User: The target is a phosphopantetheine-binding protein from Enterobacterales.

Target sequence: MSNNLEQHVKTVISSCLVGREHALDNEALLVDQLFIDSLELVDIIISLNDVFGIEISGDEIIGLNTVGDLCLAVERQLAANGVI

Starting minibinder: SREEEKEILYELVLRLIREFAKEQVKRAREEGEEVVELPDESKDKRKLKYLIKLLAEASGGSMSLEEILEIVNEIFEEAGYELIIELN

Here is the predicted structure of the unmutated complex.
């Protein structure tokens, strides 16, 4: 994954977490370390879908545990759409 | 299992649609509206469309789009509001 794509994804995630200043390492756990609940996770996913012009699938949502998982889901969708 | 994962996704998405409806009904009530109508190209309409697609995916083809829309409409009607949406 390119560092530019990774940083862009993390910027979107960070914008959804206003008032919570966390380092968004790829290994950071969305629930247990960033305290993102299900509604917030969907809001993040909607923002990623909008920003990148993609649709993250339900199968990908079930497998999301870390910030890195979100980055990879975006990358997979961009690749599927022929953007990268 | 895959079937268990789809059932988990289905219930999660239903809960999210209920919470979405609560937010939309609250806004409509505060604005004195009697229906919920989501403008084309709005983030809220894109969010609901995405949630509907996820519900369809989780149903594994056992539910038509019309059946899913009936569930969504019932959620809004329980709160006393009609949802006006066109998915095309």
């Amino acid at each position: 994954m390119s560092n530019n794509l990774e940083q862009h994804v993390k910027t979107v995630i960070s914008s959804c977490l206003v008032g919570r200043e966390h380092a968004l390492d790829n290994e950071a756990l969305l629930v247990d370390q960033l305290f993102i609940d299900s509604l917030e996770l969907v809001d993040i996913i909607i923002s990623l879908n909008d920003v990148f012009g993609i649709e993250i699938s339900g199968d990908e949502i079930i497998g999301l545990n870390t910030v890195g998982d979100l980055c990879l889901a975006v990358e997979r969708q961009l690749a599927a759409n022929g953007v990268i | 299992s895959r079937e268990e994962e789809k059932e988990i996704l289905y219930e999660l998405v239903l809960r999210l649609i209920r919470e979405f409806a609560k937010e939309q009904v609250k806004r409509a009530r505060e604005e004195g509206e009697e229906v919920v109508e989501l403008p084309d190209e709005s983030k809220d309409k894109r969010k609901l469309k995405y949630l509907i697609k996820l519900l369809a995916e989780a149903s594994g083809g056992s539910m038509s789009l019309e059946e899913i829309l009936e569930i969504v409409n019932e959620i809004f009607e329980e709160a006393g509001y009609e949802l006006i949406i066109e998915l095309n």

All structures and changes in binding here are predictions rather than measurements.

What happens in the first trial, with E5->D, K43->N, Y50->A and K53->H in the binder?

Model: Binder E5 touches target I62, K43 meets target I46 and S47, and K53 pairs with target E55. Y50 lies against target I45, I46 and I61 and hydrogen-bonds to the I56 backbone. The variant scores far below the starting design, which remains the parent. No reliable pose emerges. Losing the ring from that hydrophobic patch is a plausible cause, though no replacement is isolated.

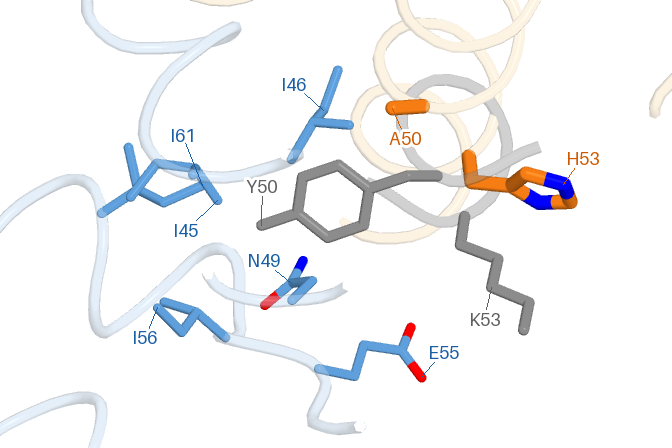
Binder Y50->A and K53->H near target I45, I46, E55 and I61, with old side chains gray, new ones orange and target residues blue. In every panel, a dashed line is a polar contact in that particular model; the text follows the consensus of the predictions, so the two can differ.

User: What about K43->H alone?

Model: Binder K43 rests on target I46 and hydrogen-bonds to S47. Predicted binding is essentially unchanged, and the parent stays. Histidine keeps the I46 contact and bonds to target D43 instead, so the S47 bond seems dispensable.

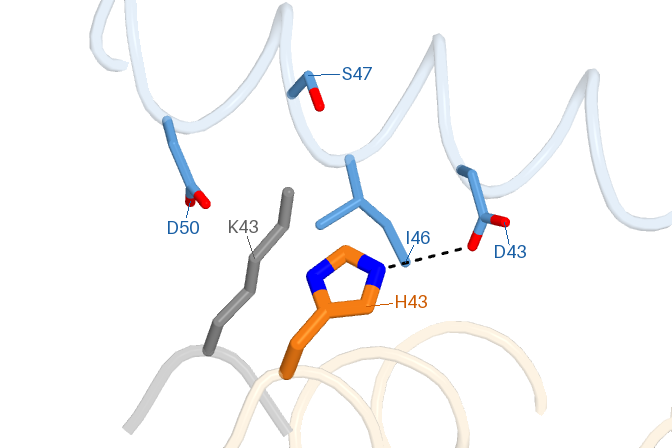
Binder K43->H beside target D43, I46, S47 and D50.

User: How do R15->V, L16->I, K53->L and E57->M fare?

Model: Binder R15 hydrogen-bonds to target S38, and L16 touches target S38, L39 and V42. K53 pairs with target E55, while E57 bonds to the target backbone at G58 and D59. The set is predicted to impair binding severely and is dropped. The binder cannot be placed with confidence, perhaps because nonpolar side chains cannot supply the polar links that orient it.

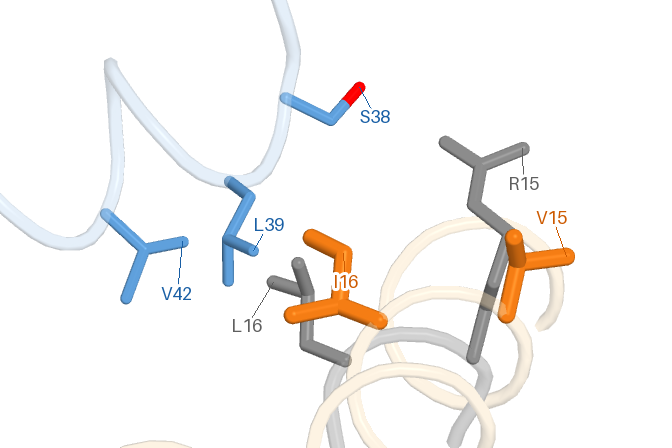
Binder L16->I and R15->V with target S38, L39 and V42.

User: And R27->Q?

Model: Binder R27, in the first helix, has no lasting target contact. The variant ranks level with the parent and is not kept. Glutamine also stays clear of the target, and binder K43 loses its bond to target S47 at no apparent cost.

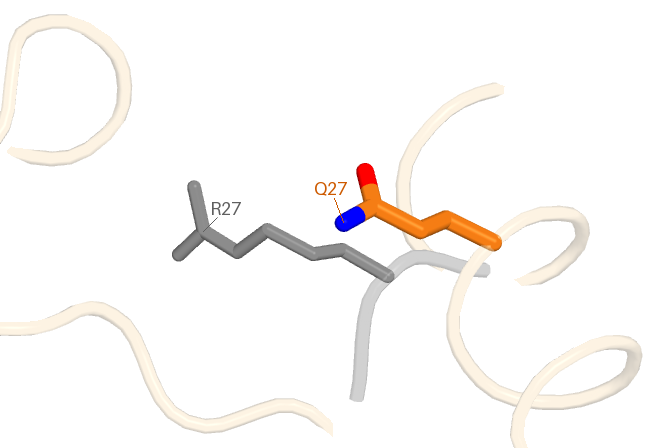
Binder R27->Q, with no target residue close enough to draw.

User: What do L16->R, K43->R, L51->V and K53->W do?

Model: Binder L16 sits on target S38, L39 and V42, and L51 grazes V42. K43 meets target I46 and S47, and K53 pairs with target E55. This variant scores below the parent and is set aside. R16 and R43 gain salt bridges to target D43 and D50, respectively, and V51 still grazes V42. However, R16 leaves S38 and L39, and W53 trades the E55 pairing for contact with target S57. The new charge pairs apparently fail to repay those losses.

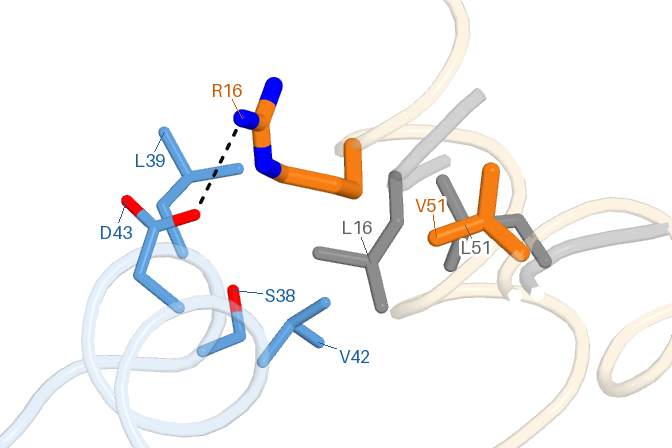
Binder L16->R and L51->V near target S38, L39, V42 and D43.

User: What follows from E5->L, K47->H, L54->D and E57->N?

Model: Binder E5 and L54 touch target I62 and I61, respectively. K47 pairs with target D43 and leans on I46, and E57 bonds to the target backbone at G58 and D59. The combination is predicted to destabilize the complex greatly, so the parent stands. There is no dependable pose. Aspartate against an isoleucine is one suspect, since burying an unpaired charge is costly.

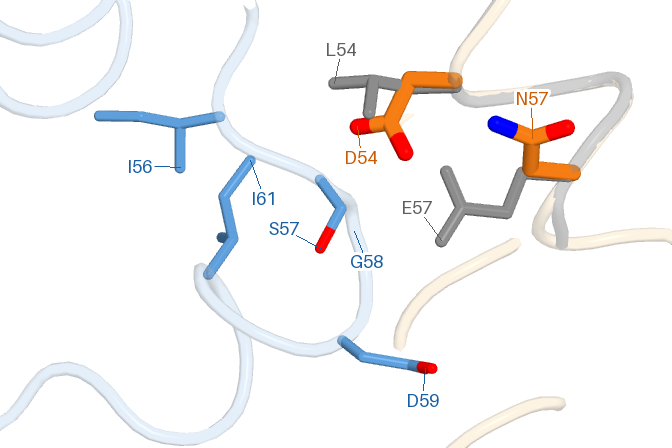
Binder L54->D and E57->N, laid onto the parent's pose, near target G58, D59 and I61.

User: How about I8->Y, E19->I, R46->Y and Y50->F?

Model: Binder I8 brushes target I62, E19 touches target L39, and R46 pairs with target D50. Y50 covers target I45, I46 and I61 and bonds to the I56 backbone. The variant ranks far lower and is discarded. With no trustworthy pose, the loss cannot be traced to any one replacement.

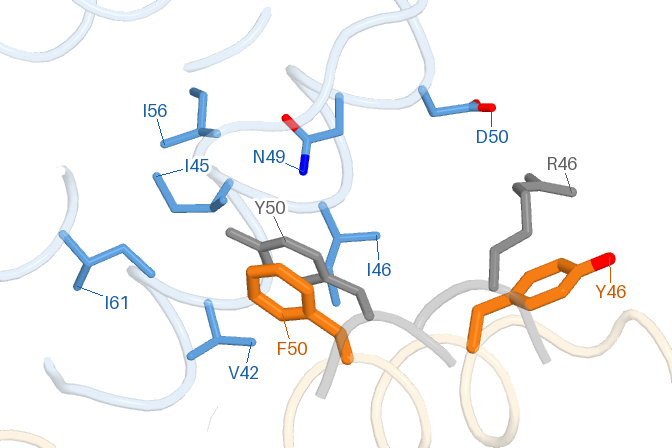
Binder Y50->F and R46->Y near target I45, I46, D50 and I61.

User: And Y50->F by itself?

Model: Binder Y50, in the second helix, sets its ring on those same target isoleucines and bonds to the I56 backbone. This replacement is predicted to improve binding greatly, and the variant becomes the parent. F50 loses the hydrogen bond but keeps the isoleucines and adds target V42. Without a hydroxyl to satisfy, the ring probably settles better into the nonpolar patch. The previous trial's loss therefore seems to involve its other replacements.

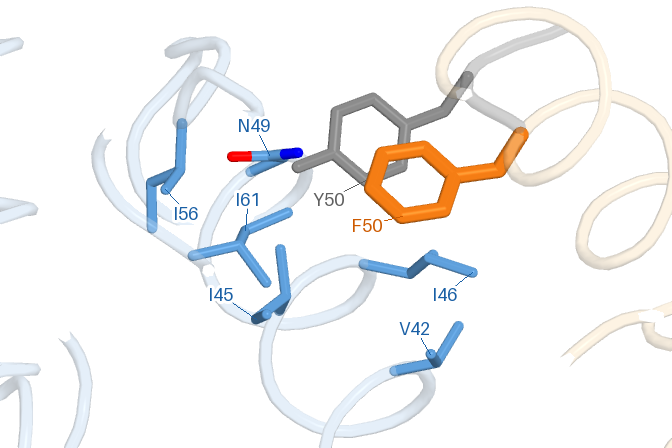
Binder Y50->F among target V42, I45, I46, I56 and I61.

User: What comes of E5->A, K6->N, L9->N and E23->W?

Model: Target D59 lies near the like charge of binder E5 and pairs with binder K6. L9 rests on target G58 and I62, and E23 on target L39. The result scores far below the parent, which is retained. No convincing pose is found, though lost leucine packing or the lost salt bridge could contribute.

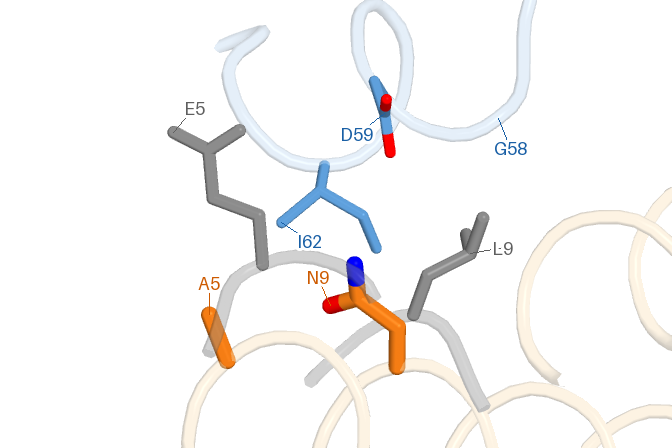
Binder L9->N and E5->A beside target G58, D59 and I62.

User: What does L12->Y do?

Model: Binder L12, in the first helix, only skims target I61. Predicted binding holds steady, and leucine stays. Tyrosine reaches target I62, while binder E57 loses its bond to target G58 and swaps one acidic target neighbor, D59, for another, E55. These shifts may cancel out.

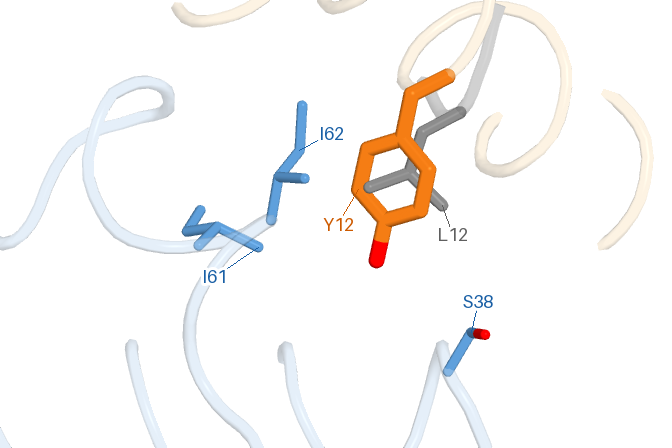
Binder L12->Y with target S38, I61 and I62.

User: And F50->V?

Model: Binder F50 covers target V42, I45, I46 and I61. Valine is predicted to destabilize the complex severely, so phenylalanine remains. The pose becomes uncertain. Hydrophobicity alone seems insufficient here, as valine is probably too short to span the patch.

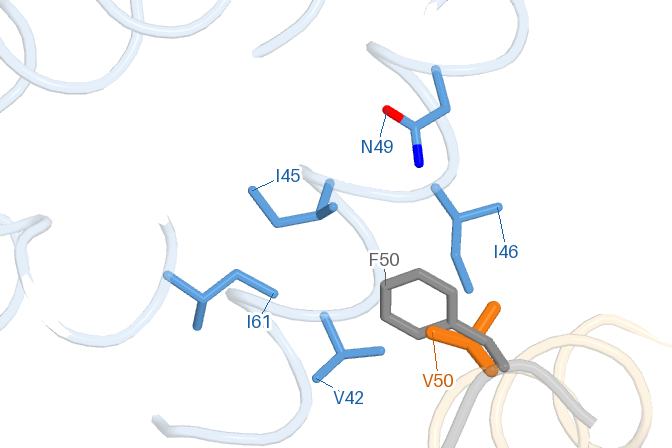
Binder F50->V among target V42, I45, I46 and I61.

User: How does the set L12->Y, K47->R, E77->A and I85->V compare?

Model: Binder L12 skims target I61, while K47 lies on target V42 and I46 and pairs with D43. E77, in the third helix, and I85, in a loop, have no persistent target contact. The variant ranks higher, and all four replacements enter the parent.

Y12 contacts target I62. R47 keeps the D43 salt bridge without lysine's packing, and binder K43 now pairs with D43 too, although other packing on target L39 and V42 is lost. Better charge pairing may explain the gain, but nothing isolates it, and L12->Y alone makes no clear difference.

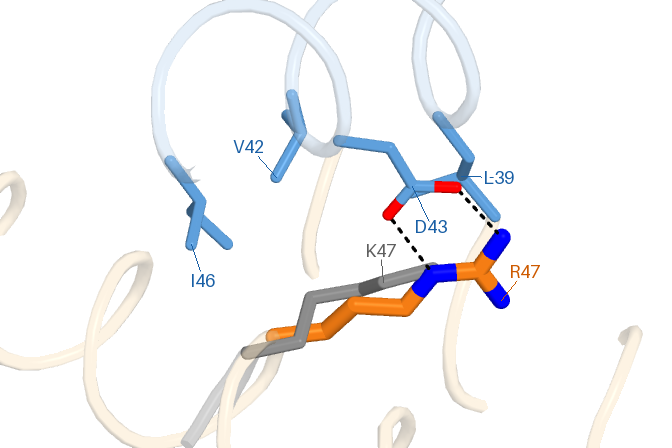
Binder K47->R near target L39, V42, D43 and I46.

User: What about L9->N, Y12->F, E23->S and E57->L?

Model: Binder L9 touches target G58 and I62, Y12 also meets I62, and E23 grazes target L39. E57 contacts target S57 and bonds to the G58 backbone, near acidic D59. The set is predicted to impair binding sharply and is not adopted. N9 bonds to D59, and both it and F12 touch I62. S23 still grazes L39, while L57 hardly reaches S57. Losing the hold on G58 may outweigh the new bond.

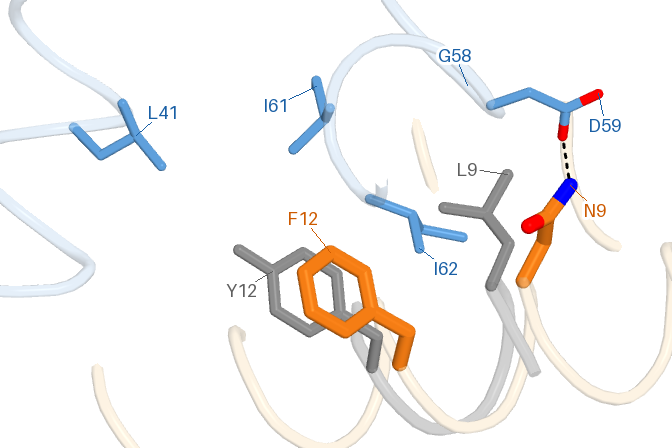
Binder L9->N and Y12->F near target G58, D59, I61 and I62.

User: And Y12->F with F20->M, L51->A and L54->N?

Model: Binder Y12 rests on target I62 and L54 on target I61, while F20 and L51 brush target L39 and V42, respectively. This variant ranks far lower, leaving the parent in place. F12 moves to target S38 and I61, M20 still brushes L39, and A51 loses contact. N54 leaves I61 and bonds to the target's G58 backbone. Removing nonpolar bulk from the second helix is a possible cause.

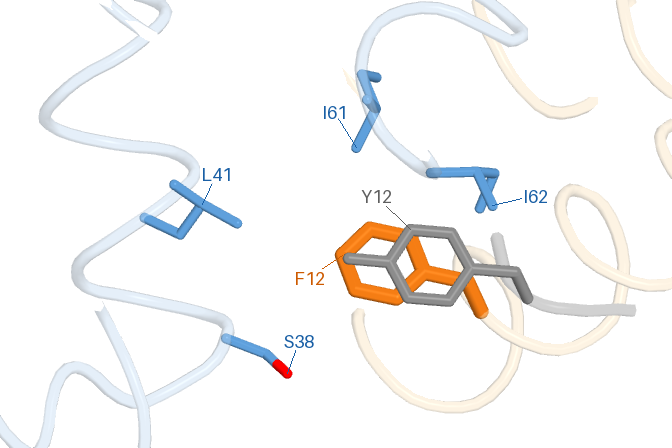
Binder Y12->F with target S38, L41, I61 and I62.

User: What happens with L9->D, L16->N, E19->D and E57->S?

Model: Binder L9 touches target G58 and I62, L16 meets target S38, E19 grazes target S38 and L39, and E57 holds target S57 and G58. The variant scores far below the parent and is dropped. The binder shifts position: N16 and D19 meet S38, and binder S57 touches G58, but D9 loses the target, Y12 leaves I62 and F50 leaves target I46. A charge in place of L9 may help dislodge the hydrophobic face.

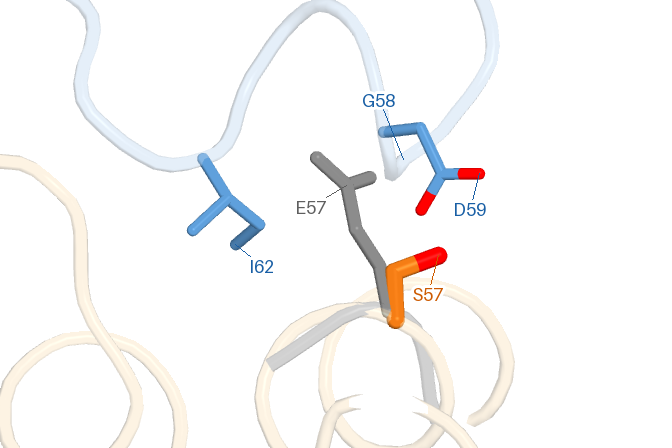
Binder E57->S near target G58, D59 and I62, with the parent laid onto the new pose.

User: What does E11->N change?

Model: Binder E11, in the first helix, makes no sustained target contact. The ranking hardly moves, and the parent stays. N11 makes none either. Binder R46 loses its salt bridge to target D50, which suggests that pair contributes little.

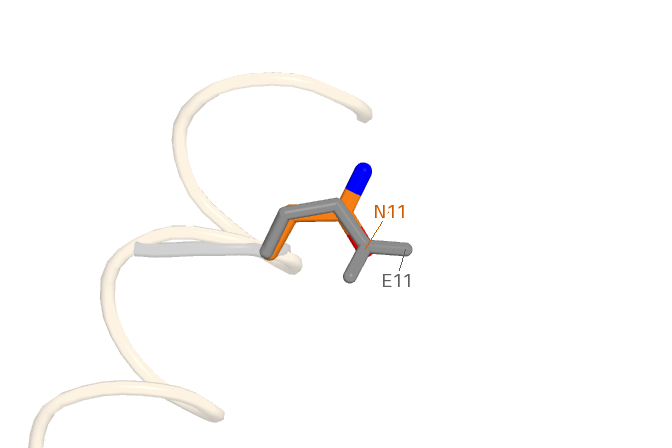
Binder E11->N, with no target residue near enough to show.

User: And E19->D alone?

Model: Binder E19 lightly touches target S38 and L39. Predicted binding is about the same, so the replacement is not carried forward. D19 hydrogen-bonds to S38 and binder E23 settles on L39. The new bond may merely replace one to water.

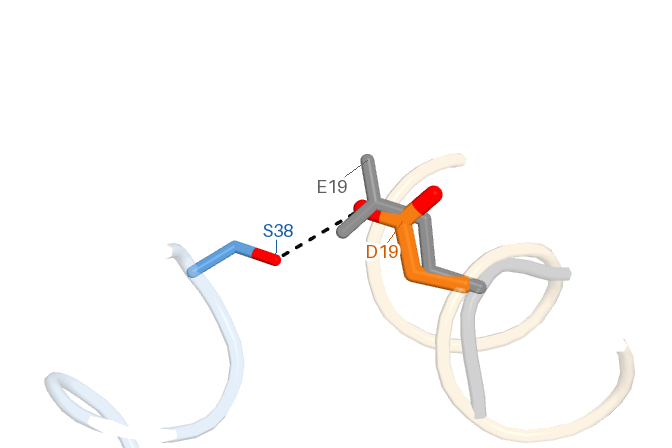
Binder E19->D beside target S38.

User: How does S64->T fare?

Model: Binder S64 sits in a loop with no regular target contact. The variant scores level with the parent, which is kept. Threonine does not engage the target either, which likely explains the result.

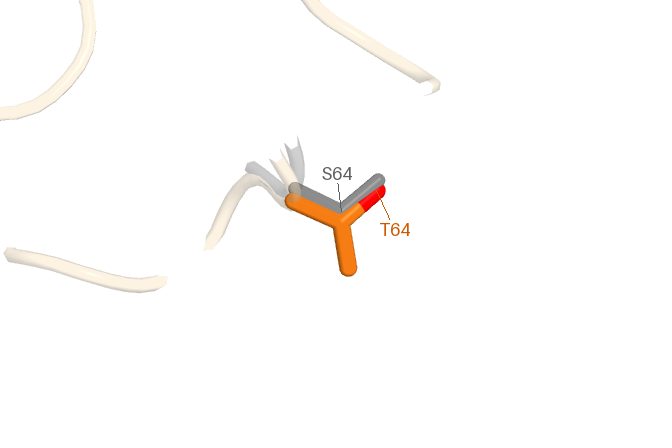
Binder S64->T, with no target residue in drawing range.

User: What about E82->K?

Model: Binder E82 lies on a strand and has no stable partner on the target. Predicted stability of the complex barely changes, and the parent stands. Lysine also finds no partner, so the charge here seems unimportant.

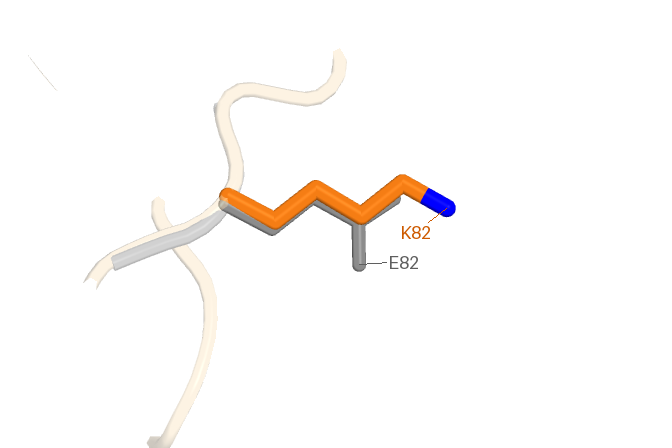
Binder E82->K, with no target residue close enough to appear.

User: Which design ranks highest overall, and what does this target want?

Model: The best carries L12->Y, K47->R, Y50->F, E77->A and I85->V. It ranks far higher than the start and has a confidently predicted interface.

Final sequence: SREEEKEILYEYVLRLIREFAKEQVKRAREEGEEVVELPDESKDKRRLKFLIKLLAEASGGSMSLEEILEIVNEIFAEAGYELIVELN

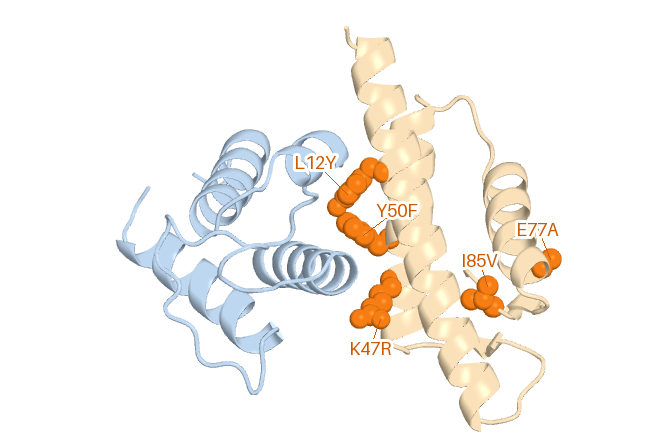
The whole final complex, with the target pale blue, the binder pale orange and side chains that differ from the start as orange spheres.

Above all, the predictions favor a large nonpolar ring at binder position 50, against target V42, I45, I46 and I61. Single replacements put phenylalanine far above both tyrosine and valine.

Around it, they favor hydrophobic packing: binder L9 on target G58 and I62, L54 on target I61, and L16 by target S38. Position 12 accepts leucine or tyrosine. Polar or charged residues at 9, 16 and 54 appear only in lower-ranking variants and seem best avoided, though each comes with other replacements.

The favored design also meets the target's acids with basic side chains: binder K43 and R47 at target D43, K53 at target E55, and the apparently less important R46 at target D50. Binder E57 holds the target backbone at G58, although its contribution is never isolated. Single replacements away from the interface change little, and the predictions disfavor giving up hydrophobic packing to gain another hydrogen bond or salt bridge.